Q: The target is an Hpt domain-containing protein from Pseudoalteromonas.

Target sequence: MPNSDHMPITYNNKVMLELIGEDYEKIQQFQSEFLHQANVYFRKLVETYNQEQFDIVKQHAHFLKTSAKAIGAERTAYFLATIEKYASNKDKPALKQLLLKLKIELTVLAEELNS

Starting nanobody sequence: EVQLVESGGGLVQPGGSLRLSCAASGRTSSIDAMAWFRQAPGQEREFVAGILIEISYTLYADSVRGRFTNSRDNSKNTLYLQMNSLRAEDTAVYYCAALRSDDILIPRGEEDYDYWGQGTLVTVSS

A model of the two together, with the target as the first chain:
Amino acid sequence: MPNSDHMPITYNNKVMLELIGEDYEKIQQFQSEFLHQANVYFRKLVETYNQEQFDIVKQHAHFLKTSAKAIGAERTAYFLATIEKYASNKDKPALKQLLLKLKIELTVLAEELNS
Amino acid sequence: EVQLVESGGGLVQPGGSLRLSCAASGRTSSIDAMAWFRQAPGQEREFVAGILIEISYTLYADSVRGRFTNSRDNSKNTLYLQMNSLRAEDTAVYYCAALRSDDILIPRGEEDYDYWGQGTLVTVSS
Repeated sequence: MPNSDHMPITYNNKVMLELIGEDYEKIQQFQSEFLHQANVYFRKLVETYNQEQFDIVKQHAHFLKTSAKAIGAERTAYFLATIEKYASNKDKPALKQLLLKLKIELTVLAEELNS
Repeated sequence: EVQLVESGGGLVQPGGSLRLSCAASGRTSSIDAMAWFRQAPGQEREFVAGILIEISYTLYADSVRGRFTNSRDNSKNTLYLQMNSLRAEDTAVYYCAALRSDDILIPRGEEDYDYWGQGTLVTVSS
């Protein structure tokens, strides 16, 4: 289980404000697109994890992490980076726990972005 | 030792709906996932939908996505399958399965599941 002492925040709204300014309609569009992409990639992570295709788990986590960083989903990006690390080590029990935590965080993120 | 009992099958017209139930009893605290499978006459048993209990995450077979909804009653150890827009090809015996394994999330293969119910028949006939 990752150390939670200095866990990143769920969402950093400055990231997109600094990139595209106060265009809140585009920001909301990109947030919705990310949440959809995250749902698709979470399914891919589960399937490749079950198949023990750890190099592909790492690739999926890396790809989604790039998108998470771009919108300011910092805790999501943290969990995805940690998944990449444990996929490289083929640590299946740790990966299971991280996937569960990632799904919980994606739910928290969705609630925060839609409130 | 987990027991699974399905119910709610029956005869329905195309386009109709049914709701299946799977009541789990016994040592259910060790169950990580539950799933629905179905077997049509002359066919292999196939995955329909599964759920990770801890986080209520659901996977669906492509043939049922958008028409079937998997859900669970947190207090009753009961898995539900709401089946809408039923078609003749949905005719099958539907089985509930449960997995206690630590290292797998929602497997799609029947061989990975530890406990099985007796099945409930769904017939979709015009």

A: All the structures and outcomes here are computed, from predictions of the interface, rather than measured.

Q: What does D103L do in the binder's CDR3?

A: Asp103 only grazes the target's Tyr49, Lys92 and Lys96. The swap is predicted to diminish binding. No reliable pose emerges, but losing a negative charge near those lysines may be the cost.

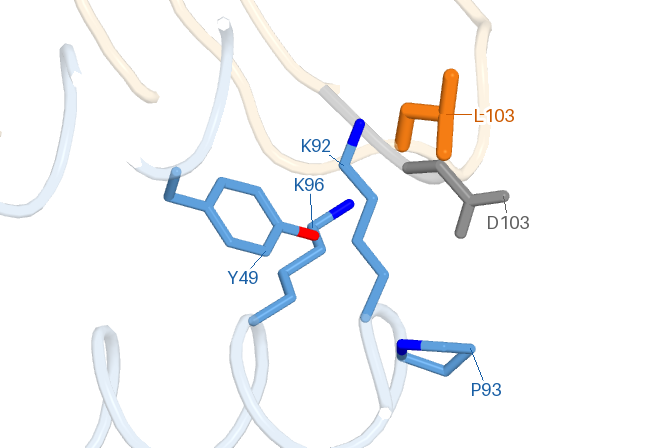
D103L overlaid on the earlier pose, with the old side chain gray, the new one orange, and target Tyr49, Lys92 and Lys96 blue. Dashes in these pictures mark polar contacts in a single prediction; only those that persist from model to model count as bonds in the text.

Q: And Y57D, in CDR2?

A: Tyr57 has no consistent contact with the target. The modelled interaction gets weaker, and the variant's placement is uncertain. The contacts don't explain the loss.

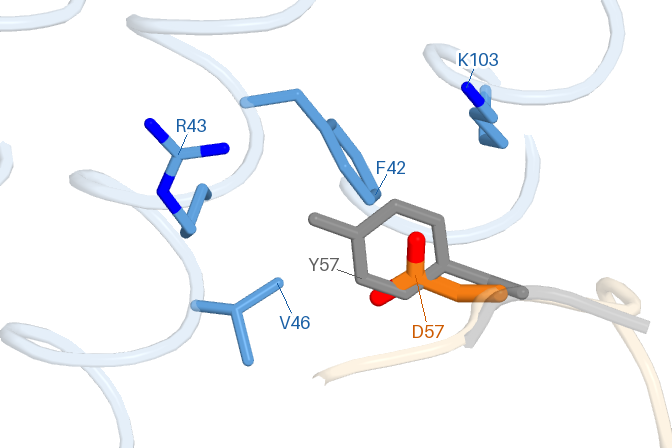
Y57D overlaid on the earlier pose, with target Phe42, Arg43, Val46 and Lys103.

Q: What about Y57T at that same unengaged tyrosine?

A: This too is predicted to diminish binding, with no dependable pose. Both replacements are small and polar, so size or hydrophobicity may matter in this setting.

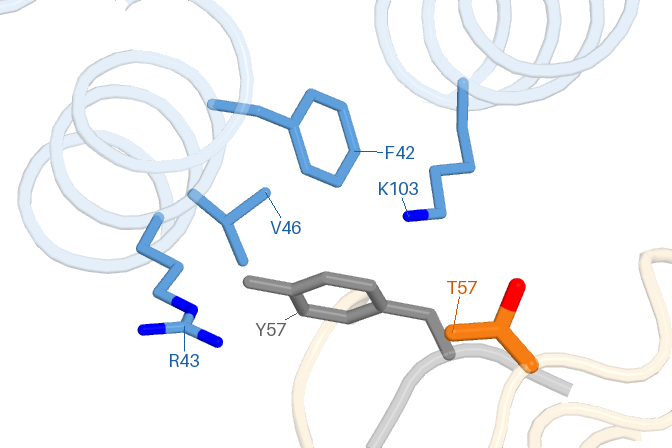
Y57T, with target Phe42, Arg43, Val46 and Lys103.

Q: How does D32E fare in CDR1?

A: Asp32 forms a salt bridge with target Lys96. Predicted binding is essentially unchanged, so the swap is dropped. Glu32 keeps the bridge, and binder Leu105 now rests against target Leu99. Either acid apparently reaches the lysine.

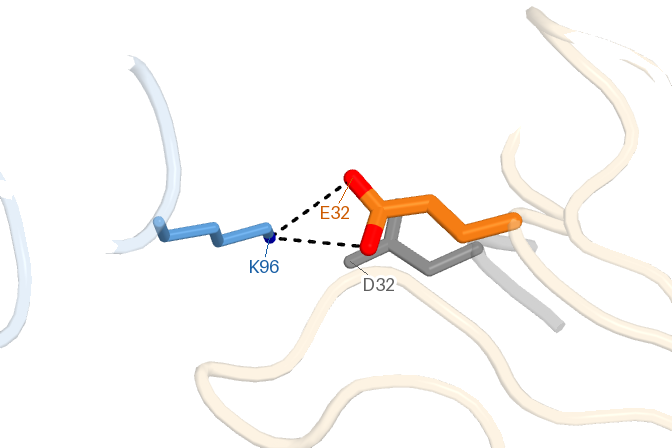
D32E, with target Lys96.

Q: What happens with L105F?

A: Leu105 brushes target Asn50. With phenylalanine, the modelled interaction weakens. The binder cannot be placed reliably; perhaps the rigid ring fits poorly there.

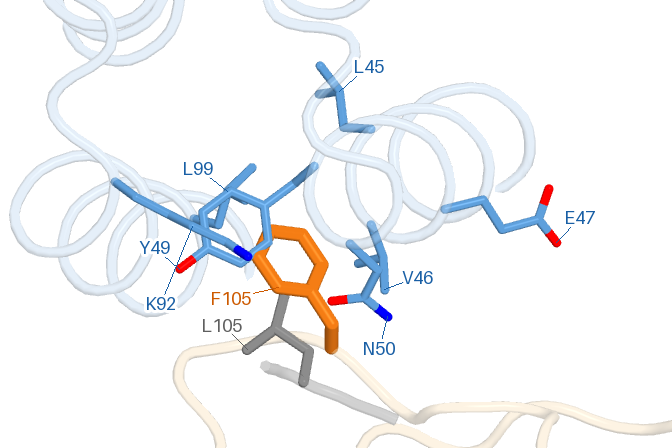
L105F overlaid on the earlier pose, with target Val46, Tyr49 and Asn50.

Q: What about I104N, L105K and R108N together?

A: Ile104 lightly touches target Tyr49, Asn50 and Lys96, Leu105 brushes Asn50, and Arg108 has no regular partner. The combination is predicted to boost binding and becomes the template, the design that further swaps build on.

In a shifted pose, Asn104 hydrogen-bonds to the backbone of target Tyr49 and lies against Lys92, while Lys105 meets target Asn50. Asn108 hydrogen-bonds to the backbone of target Arg43 and sits against Arg43 and Val46. Elsewhere, binder Glu54 hydrogen-bonds to target Gln97, and Tyr57 contacts target Ile104 and hydrogen-bonds to Thr107. The added polar pairing probably helps, though no single swap can be credited.

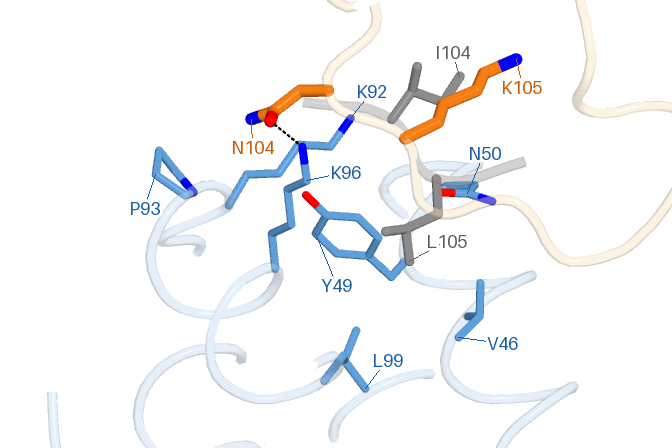
I104N and L105K, with target Tyr49, Asn50 and Lys92.

Q: And Y57M with I106L?

A: Tyr57 has those contacts with target Ile104 and Thr107. Ile106 nestles among target Val46, Tyr49, Lys96, Leu99 and Leu100, with a backbone hydrogen bond to Asn50. The modelled interaction gets stronger, making this the template.

Met57 gives up the hydrogen bond and lies along target Lys103 and Ile104. Leu106 keeps the same partners, and binder Asn104 gains contact with target Lys96. A better nonpolar fit from either swap may be responsible.

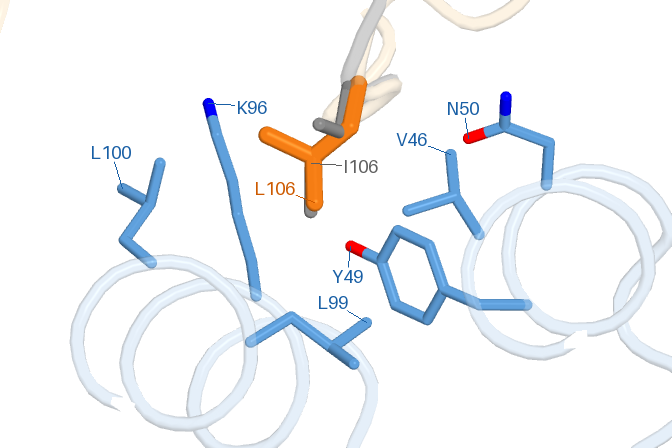
I106L, with target Val46, Tyr49, Leu99 and Leu100.

Q: What do L59Y and P107T do?

A: Leu59 skims target Lys103, and Pro107 skims target Val46. Predicted binding diminishes sharply, leaving no trustworthy pose. Tyrosine may be too bulky, or losing proline may loosen CDR3.

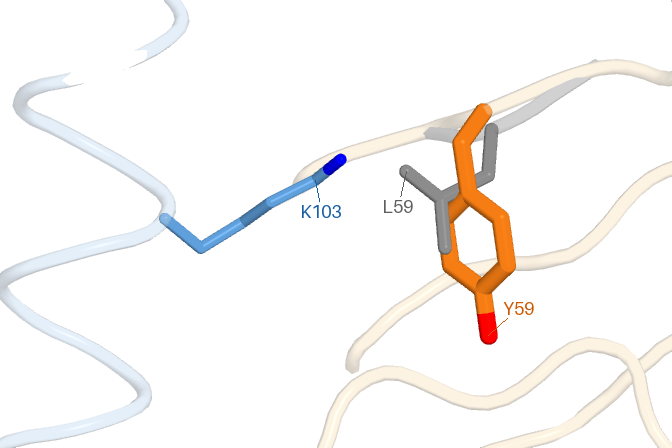
L59Y overlaid on the earlier pose, with target Lys103.

Q: How about K105F with N108R?

A: Lys105 rests on target Asn50, while Asn108 engages target Arg43 and Val46. The modelled interaction gets far weaker, and the placement is unclear. Arginine could sacrifice the hydrogen bond and repel Arg43, but phenylalanine at 105 also fares poorly alone in the starting design.

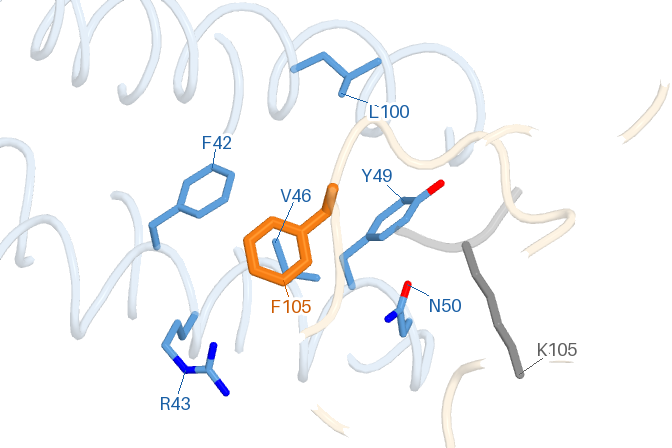
K105F overlaid on the earlier pose, with target Val46, Tyr49 and Asn50.

Q: And M57Y with N108R?

A: Met57 lies along target Lys103 and Ile104, and Asn108 bonds to target Arg43's backbone. Restoring both starting residues is predicted to diminish binding greatly, with no settled pose. Since an earlier template accommodates Tyr57, suspicion falls on Arg108, although its effect isn't isolated.

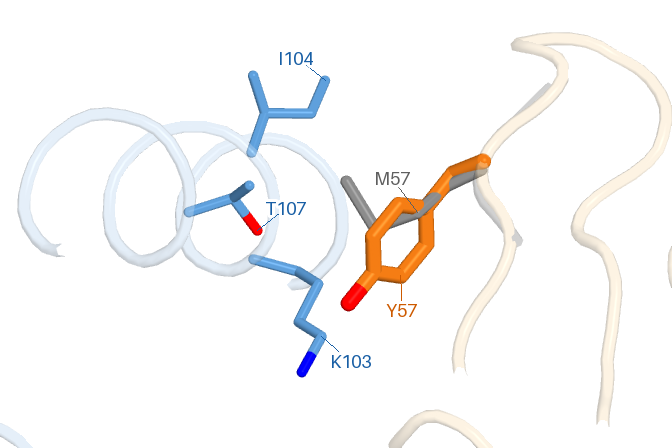
M57Y overlaid on the earlier pose, with target Lys103, Ile104 and Thr107.

Q: What comes of L52P, S101Y and D112E?

A: Leu52 grazes target Leu100, Ser101 has no lasting contact, and Asp112 just reaches target Asn50. The result is a much weaker modelled interaction without a reliable pose. Proline might distort the strand entering CDR2, though the other swaps could contribute.

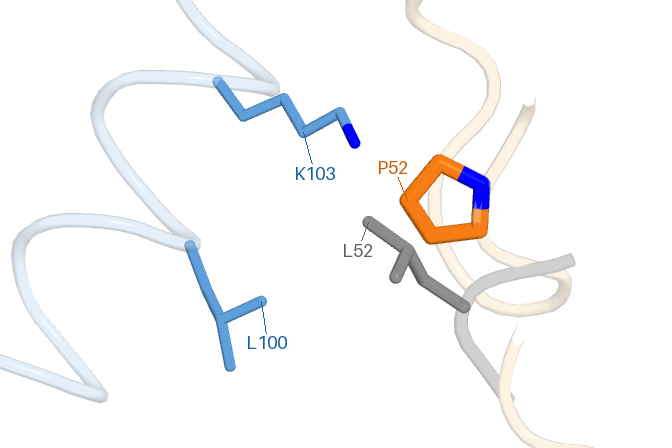
L52P, with target Leu100 and Lys103.

Q: What about M57E, N104G and Y113E?

A: Met57 contacts target Lys103 and Ile104, Asn104 bonds to target Tyr49's backbone and touches Lys96, and Tyr113 has no consistent partner. This variant is predicted to boost binding and takes over as the template.

The binder repositions, and Glu57 forms a salt bridge with target Lys101, while Gly104 and Glu113 make no stable contact. Binder Asp32 now leans on target Lys96 and Leu100. In exchange, Ile55 leaves target Leu100 and Ile104, Leu106 leaves target Val46, and binder Glu46 approaches the similarly charged target Glu111. The bridge may outweigh these costs. Given the earlier Y57D result, however, charge alone seems insufficient; reach or the accompanying swaps probably matter.

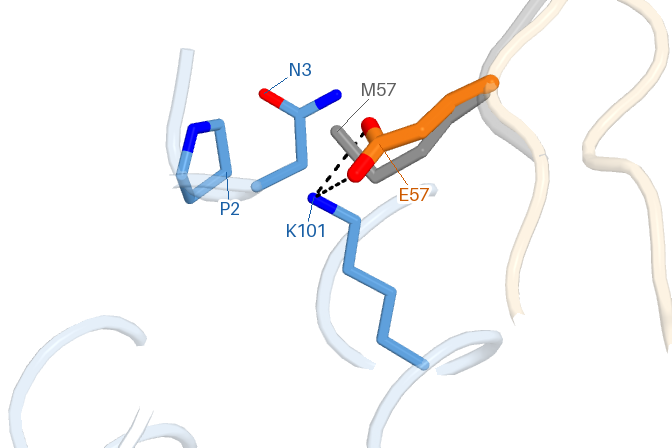
M57E, with the old binder overlaid on the new pose and target Pro2, Asn3 and Lys101.

Q: What does D32E do on this template?

A: Asp32 touches target Lys96 and Leu100 and forms a salt bridge with the lysine. This time the modelled interaction strengthens, and the swap joins the template. Glu32 keeps those contacts, while binder Leu99 settles against target Leu100. The extra length may suit the shifted pose, which would explain why the same swap is neutral in the starting design.

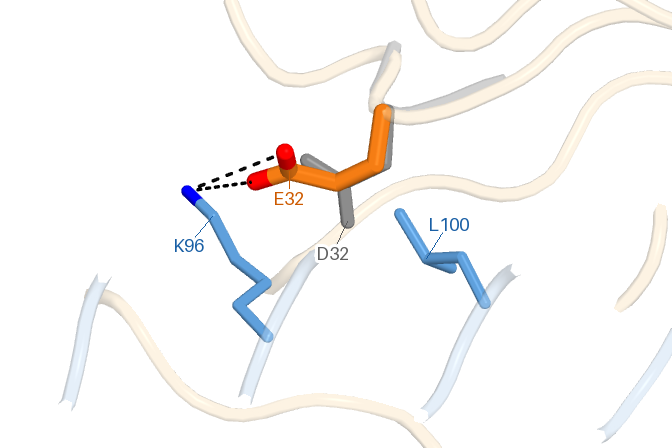
D32E, with target Lys96 and Leu100.

Q: How do I55N, L106F and G109W fare?

A: Ile55 rests on target Gln97. Leu106 sits among target Tyr49, Lys96 and Leu99, its backbone bonded to Asn50, and Gly109 grazes target Arg43. Predicted binding diminishes steeply.

Asn55 hardly reaches Gln97, Phe106 lies against target Phe42, Val46, Leu99 and Leu100 without that backbone bond, and Trp109 meets target Lys103. Binder Glu57 and Leu59 gain packing against target Lys101, but Glu54 loses a salt bridge to target Lys96, and binder Leu99 leaves Leu100. The larger rings may displace contacts worth more than those they create.

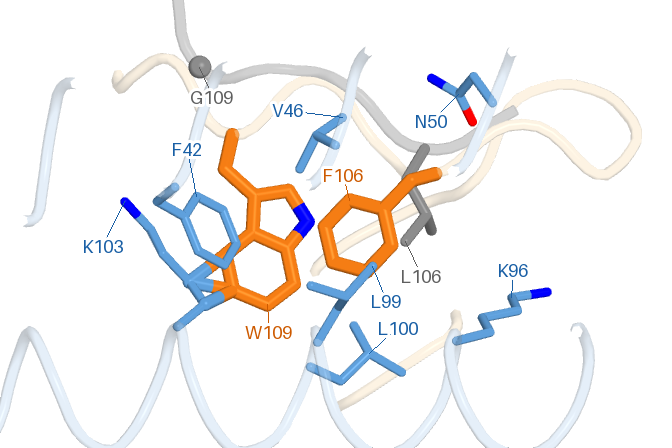
L106F and G109W, with target Phe42, Val46, Leu99, Leu100 and Lys103.

Q: And E32A, L99Y and G104I?

A: Glu32 bridges to target Lys96 and touches Leu100, binder Leu99 contacts target Leu100 and Lys103, and Gly104 skims target Asn50. The modelled interaction becomes far weaker.

In an altered pose, Ala32 retains only Leu100, Tyr99 lies on target Lys103, Ile104 and Thr107, and binder Ile104 finds no regular partner. Binder Phe47 loses its backbone hydrogen bond to target Glu111, and Leu59 leaves target Ile104. The missing salt bridge is a plausible cause, though the swaps can't be separated.

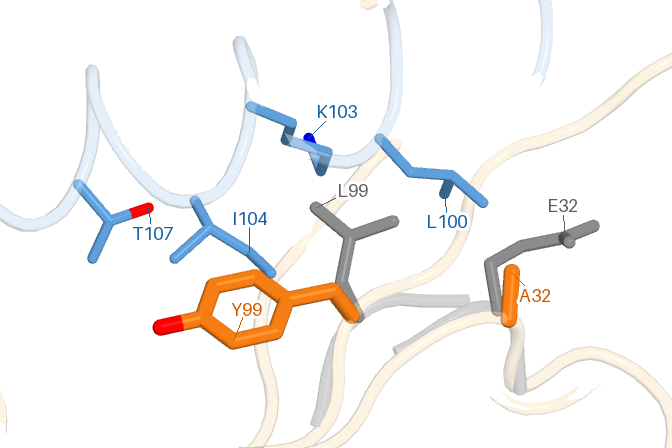
L99Y and E32A, with the old binder overlaid on the new pose and target Leu100, Lys103, Ile104 and Thr107.

Q: Which design comes out best overall?

A: The template carrying D32E, Y57E, I104G, L105K, I106L, R108N and Y113E. Its interface is confidently modelled, and its predicted binding is far stronger than the starting design's.

Final sequence: EVQLVESGGGLVQPGGSLRLSCAASGRTSSIEAMAWFRQAPGQEREFVAGILIEISETLYADSVRGRFTNSRDNSKNTLYLQMNSLRAEDTAVYYCAALRSDDGKLPNGEEDEDYWGQGTLVTVSS

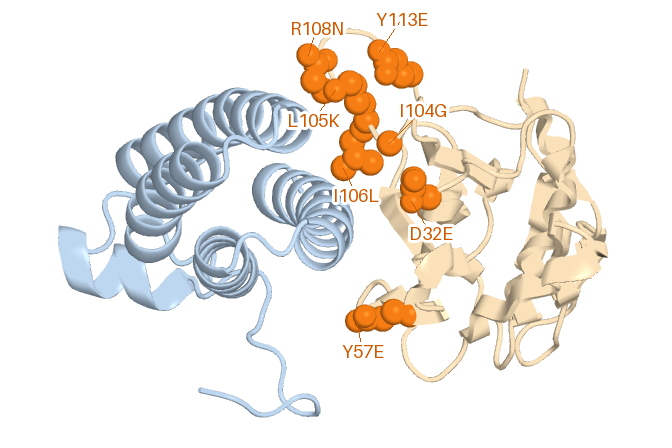
The final complex, with the target pale blue, the binder pale orange and side chains that differ from the start as orange spheres.

Q: What does this target want from a binder?

A: The predictions favor acidic side chains facing its helical lysines: binder Glu32 and Glu54 at Lys96, Glu57 at Lys101, and Asp114 at Lys103. They also favor hydrophobic cover nearby, with binder Leu52 and Leu99 on target Leu100, Leu59 and framework Phe47 on target Ile104, and Leu106 against target Tyr49 and Leu99. Polar CDR3 residues complete the modelled interface, with Lys105 hydrogen-bonding to the backbone of target Asn50, and Asn108 to target Glu47.

They disfavor phenylalanine at binder position 105 and, in the starting design, leucine at 103 or aspartate and threonine at 57. Less certainly, because these swaps come in groups, they argue against arginine at 108, aromatic bulk at 59, 99, 106 or 109, adding proline at 52 or removing it at 107, and losing the acid at 32.